Side-chain swaps in a nanobody against a Caulobacter aspartyl protease

The target was an aspartyl protease from Caulobacter: MRSRVSFLIAFAALPWATLGVAHAGETRCWFENGAVIAPAAIGDMAGDYVVDLSAPRTLLHNTKAQMAGITTEAVTLPVQIAGLKASAVTVTIADLDDRGAGFVTPIAGVIGMDVLAGHSIEIDFSACQVRIDQPWRARRQVVLPVEVIDGLPTIAAAVSDGPTARSGAFAIDTASRAMARLSTREGRVAGKLDVNARHKAPARLRALSIAGVLAENVPATLAEDLPEGVSGTLGTALWARHRLRLSADARTLSIAP

The starting nanobody, numbered sequentially along its chain, was: EVQLVESGGGLVQAGGSLRLFCAASGFDVSLYSMAWLRQAPGKRREWVALIRSSGSTKYADSVKDRFTISRDNAKNTVSLQMNSLKPEDTAIYFCARQSQYYPNLWGQGTQVTVSS

Predicted structure:
């Protein structure tokens, strides 16, 4: 009769992760060419997917779509990753071969923010793990405010080419090795980079500043596919050896060792 | 001033041929994956053919061996040669550019009508 008191005390003391029992969990990932790659599925198409917090939409590689008999430019299918199941996602069919042909792993697609929004997303870049709707625990962290622009979570950053400096909103890029990619739409900073020479060696920014923390001599390239109001992306070279967490309400990005 | 303009559509009899052109301005087509898509009345838009920046090509099964995508770097154009046309090829044909992951630029389309 007295063991019931011990059970109540133990349960009341537990942290409230909701234990993820009703929610998503976690999966291992790996890095290839600066992309976070994890097992996932679009419909019945299980495979290896890039996880990209700077992609507004989920993409299916056209090779994979063709093998499944999908001929349209888009298809509505369920998406699963790390225990998260998103029903009825409109998935765009895209050719992924030209995005950076350095991958050894055949990529089935890209998991974007249309699936991940509304969930907390943690990426551990040291151990490579993706965790969704799991408790966040960090001994030390920097917490940055996030602004969502056209479905993309962004943080404030400043860039300089020496004579010119600009502040702007930068998407969180988990799919490219570049430390920074600058929007061609944003004019003056992009005007210091040759917009027709995207396949040449990347240019160097003199400085990149995030929350007052400065990096110098930063490689940068151009991005042509960013929404209006998004100045660029901050890529996996910046996030290396850190743990990132985007909050479920998309108001904060936590960065921890 | 970045744009795609399709041309070369028209009416053709079944078994005939037609060549579509896509003129690009404001960017170099050789640096991108370029595609043709089509939309038949009352149907969703479907992909037809693509040519990668490498020059390699891919085709939908429904048009394989009948259609050929090609690129003219000097004219900054992409074209689609369509042979052995069938009434089910009747559609508005669109040219598209893929930047990085996904299409980010579309033309207005050109009508192709294949009569029986």
């Amino acid at each position: 009769m007295r063991s019931r008191v011990s059970f109540l005390i133990a349960f009341a003391a537990l942290p409230w992760a909701t234990l993820g029992v009703a929610h998503a969990g976690e999966t291992r990932c790996w890095f290839e060419n600066g992309a976070v790659i994890a097992p996932a599925a679009i419909g019945d198409m299980a495979g290896d997917y890039v996880v990209d917090l700077s992609a507004p939409r989920t993409l299916l590689h056209n090779t994979k779509a063709q093998m499944a008999g999908i001929t349209t430019e888009a298809v509505t299918l369920p998406v699963q990753i790390a225990g998260l199941k998103a029903s009825a996602v409109t998935v765009t069919i895209a050719d992924l071969d030209d995005r950076g042909a350095g991958f050894v792993t055949p990529i089935a697609g890209v998991i974007g923010m249309d699936v991940l929004a509304g969930h907390s997303i943690e990426i551990d870049f040291s151990a490579c793990q993706v965790r969704i709707d799991q408790p966040w625990r960090a001994r030390r962290q920097v917490v940055l405010p996030v602004e969502v622009i056209d479905g993309l979570p962004t943080i404030a950053a400043a860039v300089s080419d020496g004579p010119t400096a600009r502040s702007g909103a930068f998407a969180i890029d988990t799919a490219s090795r570049a430390m920074a990619r600058l929007s061609t739409r944003e004019g003056r900073v992009a005007g210091k980079l040759d917009v027709n020479a995207r396949h040449k060696a990347p240019a160097r920014l003199r400085a990149l500043s995030i929350a007052g923390v400065l990096a110098e001599n930063v490689p940068a390239t151009l991005a042509e596919d960013l929404p209006e109001g998004v100045s660029g992306t901050l890529g996996t070279a910046l996030w290396a050896r850190h743990r990132l967490r985007l909050s479920a309400d998309a108001r904060t990005l936590s960065i921890a060792p | 001033e970045v744009q795609l303009v399709e041309s070369g559509g028209g009416l053709v009899q079944a078994g005939g041929s037609l060549r579509l052109f896509c003129a690009a301005s404001g960017f170099d087509v050789s640096l991108y994956s370029m595609a043709w898509l089509r939309q038949a009345p009352g149907k969703r838009r479907e992909w037809v053919a693509l040519i990668r920046s490498s020059g390699s090509t891919k085709y939908a099964d429904s048009v394989k061996d009948r259609f050929t995508i090609s690129r003219d770097n000097a004219k900054n154009t992409v074209s689609l040669q369509m042979n052995s046309l069938k009434p089910e090829d009747t559609a508005i044909y669109f040219c598209a550019r893929q930047s990085q992951y996904y299409p980010n630029l579309w033309g207005q389309g050109t009508q192709v009508t294949v009569s029986s």

All structures and binding effects here were computed rather than measured.

The first mutant, Ser53Lys in CDR2, was a far better predicted binder than the start and became the reference, the design on which further swaps were made. Ser53 had hydrogen-bonded to the target's Asp98, whereas lysine only grazed it, and the binder's Tyr32 lost its hydrogen bond to target Glu224. These contacts did not explain the gain, though a positive charge plausibly suited this acidic patch.

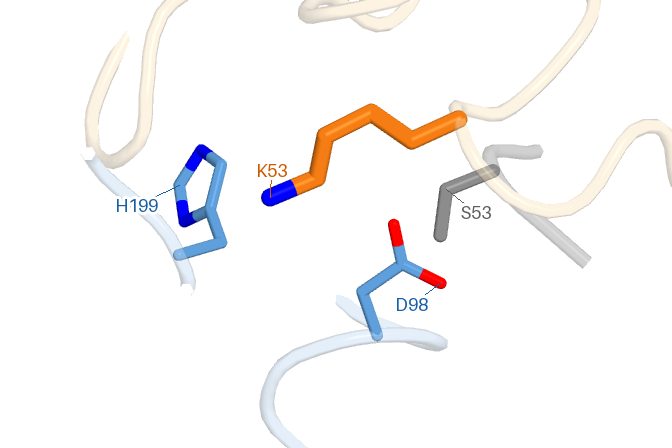
Ser53Lys, with the old side chain gray, the new one orange and target residues Asp98 and His199 blue. Dashes in these pictures mark polar contacts in a single prediction; the text follows the consensus of the predictions, so the two can differ.

Tyr32Asn/Lys58His, in CDR1 and CDR2, made a far poorer predicted binder. Tyr32 had brushed the target's Glu224, and Lys58 had hydrogen-bonded to its Asn62 and Thr63. The shorter replacements may have lacked the reach, but the complex could not be modelled reliably.

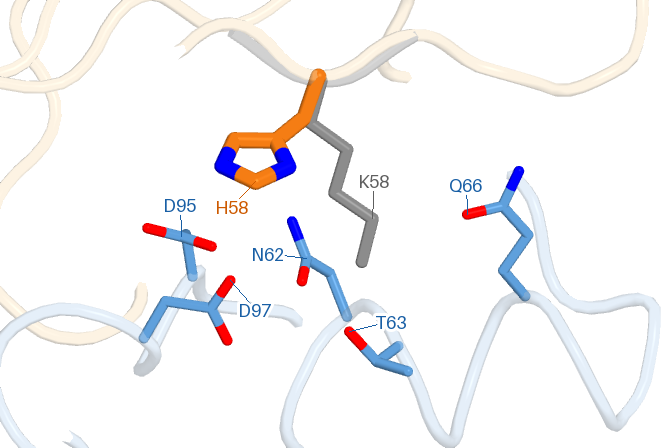
Lys58His overlaid on the reference pose, near target Asn62, Thr63 and Gln66.

Tyr32Ser/Tyr59Arg was a poorer predicted binder than the reference. Serine, like tyrosine, hardly met the target's Glu224. In CDR2, Arg59 lost the backbone hydrogen bond to target Gln66, and neighbouring Lys58 stopped resting against target Asn62. New packing by CDR3 apparently did not compensate, and either swap could have been responsible.

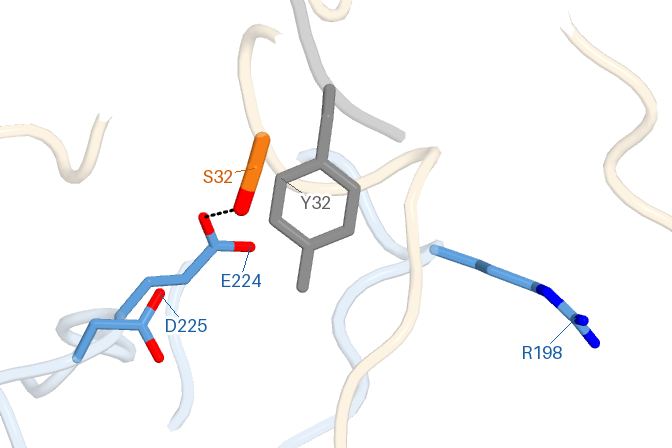
Tyr32Ser with target Arg198, Glu224 and Asp225.

Lys53Arg gave an equally good predicted binder, so lysine stayed. Arginine turned a glancing contact with the target's Asp98 into a salt bridge, and the binder's Tyr32 regained its hydrogen bond to target Glu224. The tie suggested that positive charge mattered more here than exact geometry.

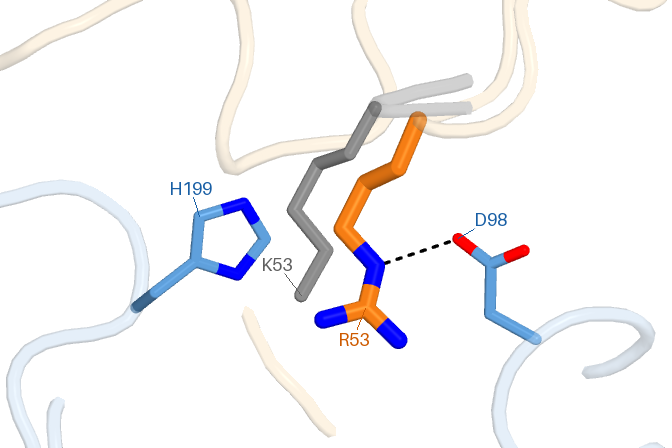
Lys53Arg beside target Asp98 and His199.

In CDR3, Tyr102Thr/Asn104Asp produced a much poorer predicted binder. Position 102 moved from the target's Arg57 to its Thr92, position 104 lost a faint contact with target Asp225, and the binder's Tyr59 let go of target Gln66. Repulsion between the new aspartate and Asp225 was a plausible cause, though neither swap was tested alone.

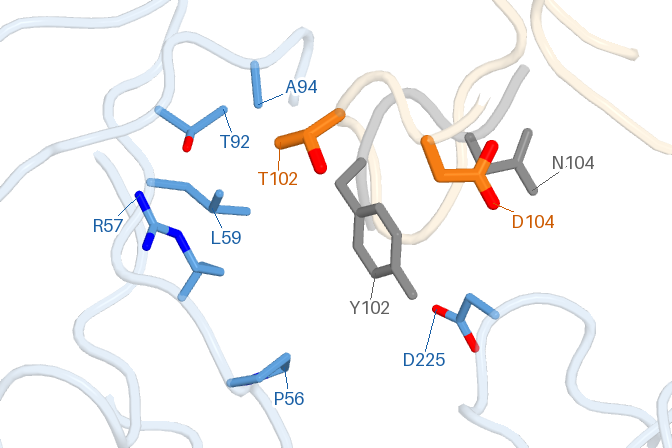
Tyr102Thr/Asn104Asp with target Arg57, Thr92 and Asp225.

With Ser99Gly/Tyr101Arg, also in CDR3, the nanobody was a better predicted binder, and both swaps entered the reference. Tyr101 had only skimmed the surface. Arg101 formed salt bridges with the target's Asp52 and Asp173, a hydrogen bond to its Ser54 and a backbone hydrogen bond to its Asp225, despite lying near the positive target residues Arg99 and Arg181. Glycine gave up serine's packing against Asp225, but its flexibility may have helped the arginine settle.

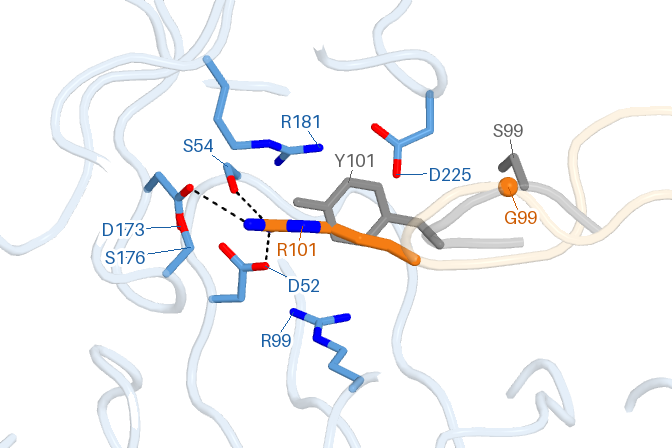
Ser99Gly/Tyr101Arg among target Asp52, Ser54, Arg99, Asp173, Arg181 and Asp225.

Leu31Arg in CDR1 was neither a better nor a poorer predicted binder and was not kept. Leucine had scarcely reached the target's Glu224, while arginine formed a salt bridge with it. Such a pair may only just repay the cost of stripping water from both charges.

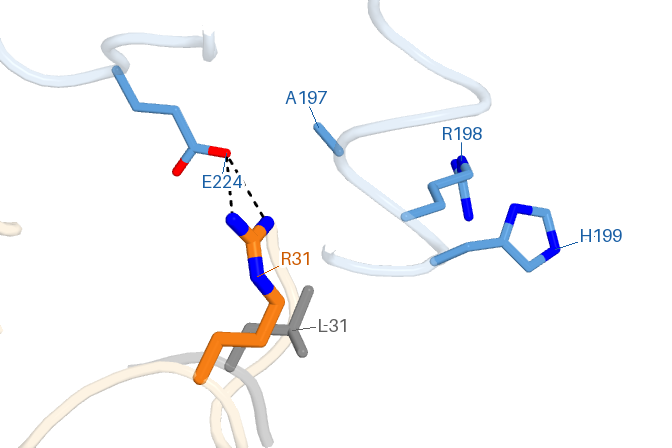
Leu31Arg near target Arg198, His199 and Glu224.

Tyr102Gln/Pro103Leu yielded a better predicted binder and became the reference. Tyr102 had lain against the target's Pro56 and Leu59, and glutamine lay against its Leu59 and Thr92. Leu103 made no lasting contact where proline had made marginal ones. Nearby, the binder's Arg101 gained contacts with target Ala55 and the Ser54 backbone but lost its bridge to Asp173. Removing proline may have relaxed CDR3, although the credit could not be divided.

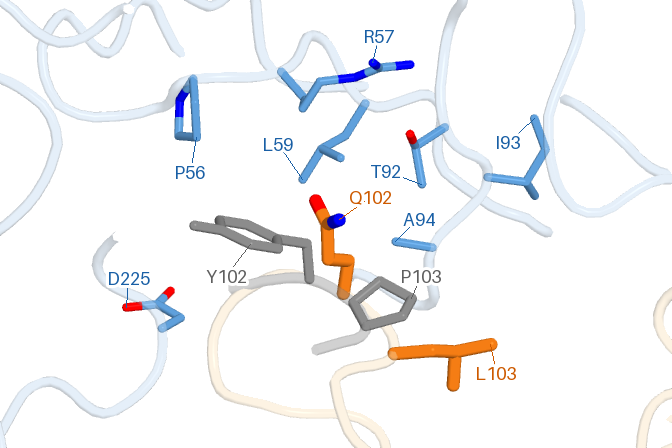
Tyr102Gln/Pro103Leu with target Pro56, Leu59, Thr92, Ile93 and Ala94.

Gly99Leu was a far poorer predicted binder. Glycine had made only a light contact with the target's Glu224, and the mutant gave no trustworthy pose. The loop probably needed either glycine's backbone freedom or the space that leucine would fill.

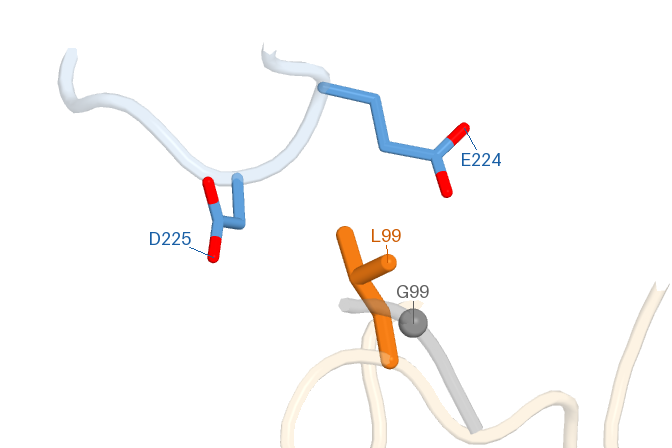
Gly99Leu overlaid on the reference pose, beside target Glu224 and Asp225.

Ser33Ile in CDR1 made a better predicted binder and was carried forward. Serine had sat at the edge of contact with the target's Asp95 and Asp98, while isoleucine packed against Asp95. The larger side chain likely filled a gap, since even a charged residue offers carbon atoms to lean on.

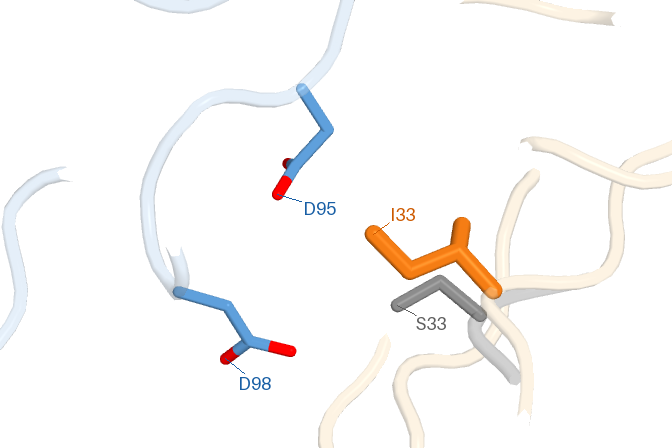
Ser33Ile next to target Asp95 and Asp98.

Leu31Arg/Lys53His came out as a poorer predicted binder. Leu31 had no stable partner, and arginine now sat near the like charge of target Arg198. His53 hydrogen-bonded to and packed against target Asp98, but lost the salt bridge that lysine made in this reference. Because Leu31Arg had been neutral earlier, the mostly uncharged histidine was the likelier cause.

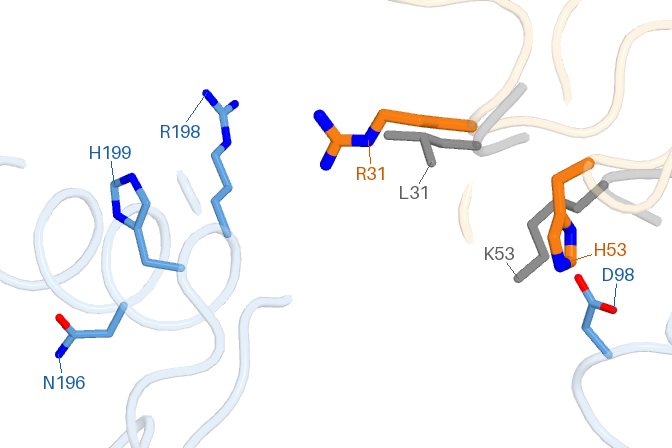
Leu31Arg/Lys53His with target Asp98, Arg198 and His199.

Arg101Leu left the nanobody a poorer predicted binder. Leucine kept the backbone hydrogen bond to the target's Asp225 and leaned on its Leu59, but gave up the salt bridge to Asp52 and the hydrogen bonds to Ser54. The binder's Gln102 also lost its packing. Hydrophobic contact seemed an inadequate substitute for that polar network.

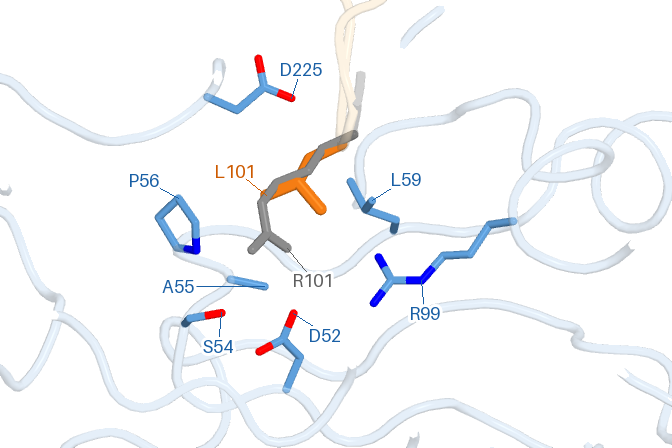
Arg101Leu among target Asp52, Ser54, Leu59 and Asp225.

Ile33Val/Tyr59Arg was about as good a predicted binder as the reference, which stayed unchanged. Valine, one carbon smaller, loosened the contact with target Asp95, while the binder's Gln98 moved against that residue, perhaps compensating. This time Arg59 preserved the hydrogen bond to target Gln66, a backbone contact that did not require tyrosine.

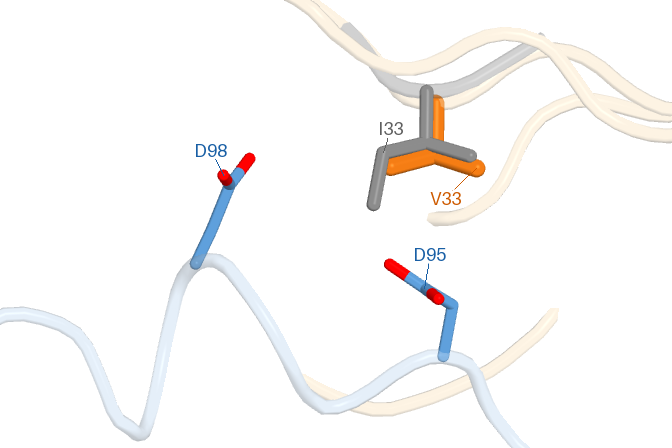
Ile33Val beside target Asp95 and Asp98.

Gln100Trp in CDR3 resulted in a poorer predicted binder. Glutamine had hydrogen-bonded to the target backbone at Leu222 and Glu224, and through its own backbone to target Asp225. Tryptophan instead lay against the target's Arg99 and Arg181. Its ring presumably could not replace an amide able to both donate and accept hydrogen bonds.

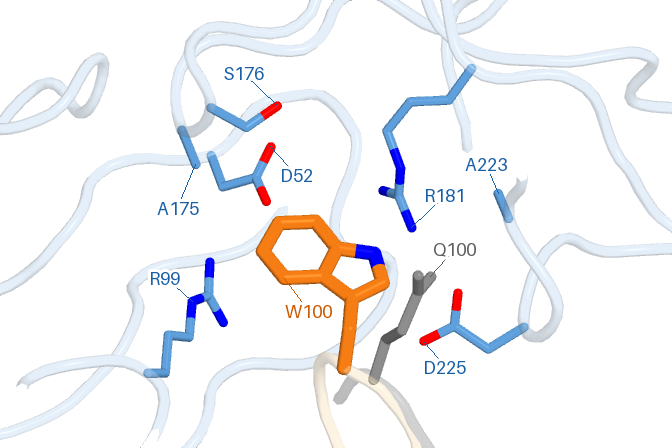
Gln100Trp with target Arg99, Arg181, Ala223 and Asp225.

The CDR2 mutant Leu50Arg/Lys58Tyr was a poorer predicted binder. Arg50 kept leucine's packing against target Asp95, adding a salt bridge to it and a hydrogen bond to target Asn62. Tyr58, however, lost lysine's contacts with the target's Asn62 and Gln66. That loss, or the cost of burying arginine, may have outweighed the additions.

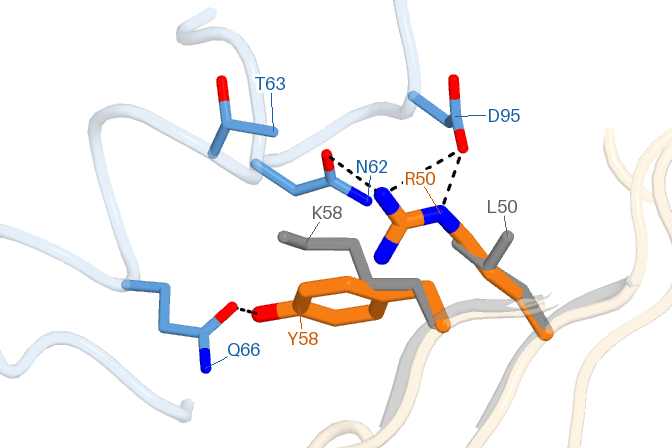
Leu50Arg/Lys58Tyr near target Asn62, Thr63, Gln66 and Asp95.

Gly99Ser/Arg101Lys gave a far poorer predicted binder. Serine pressed closer to the target's Asp225 than glycine had, but lysine reproduced none of arginine's bonds to its Asp52, Ser54 and Asp225. The binder's Gln100 also lost target Leu222 and Ala223, and Lys53 lost its salt bridge. Charge alone may have been insufficient at position 101, or serine may have reshaped the loop.

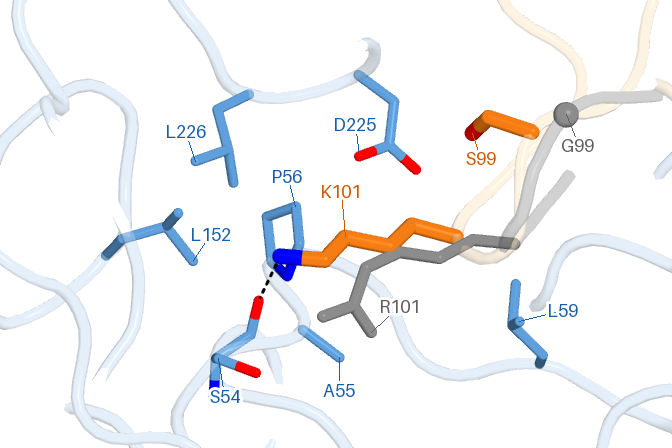
Gly99Ser/Arg101Lys with target Ser54, Ala55, Pro56, Leu59 and Asp225.

The best design overall, a far better predicted binder than the start, carried Ser33Ile/Ser53Lys/Ser99Gly/Tyr101Arg/Tyr102Gln/Pro103Leu: EVQLVESGGGLVQAGGSLRLFCAASGFDVSLYIMAWLRQAPGKRREWVALIRKSGSTKYADSVKDRFTISRDNAKNTVSLQMNSLKPEDTAIYFCARQGQRQLNLWGQGTQVTVSS

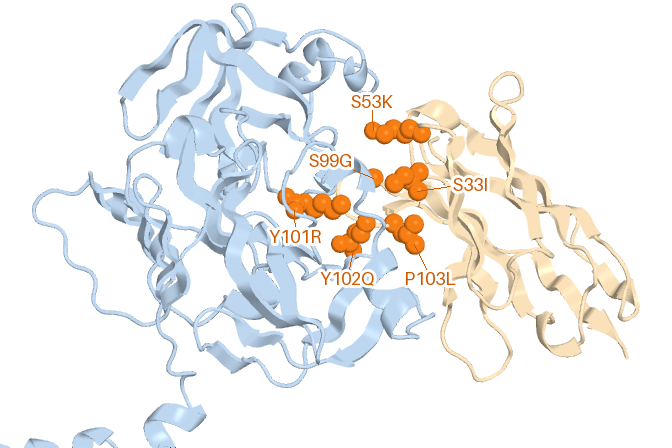
The final complex, with the target pale blue, the binder pale orange and side chains that differ from the start as orange spheres.

The predictions favored a binder that met the target's acidic Asp95, Asp97 and Asp98 with Arg52 and a lysine or arginine at 53, supported by aliphatic side chains at 33 and 50. In CDR3 they favored glycine at 99, glutamine at 100 to bond with the target backbone, and arginine at 101 to reach target Asp52 and Ser54, followed by the Gln102 and Leu103 pair. The unchanged framework residues Arg44 to Trp47 held the target's Thr71 to Glu73, while the binder's Tyr32, Lys58 and Asn104 hydrogen-bonded to target Glu224, Gln66 and Asp225, respectively.

The clearest things to avoid, by these predictions, were large hydrophobic side chains in place of the binder's Gly99, Gln100 or Arg101. Paired swaps also argued, less firmly, against replacing Lys58, removing the charge at 53 or putting an acid at 104. An extra salt bridge alone was no guarantee of a better predicted binder.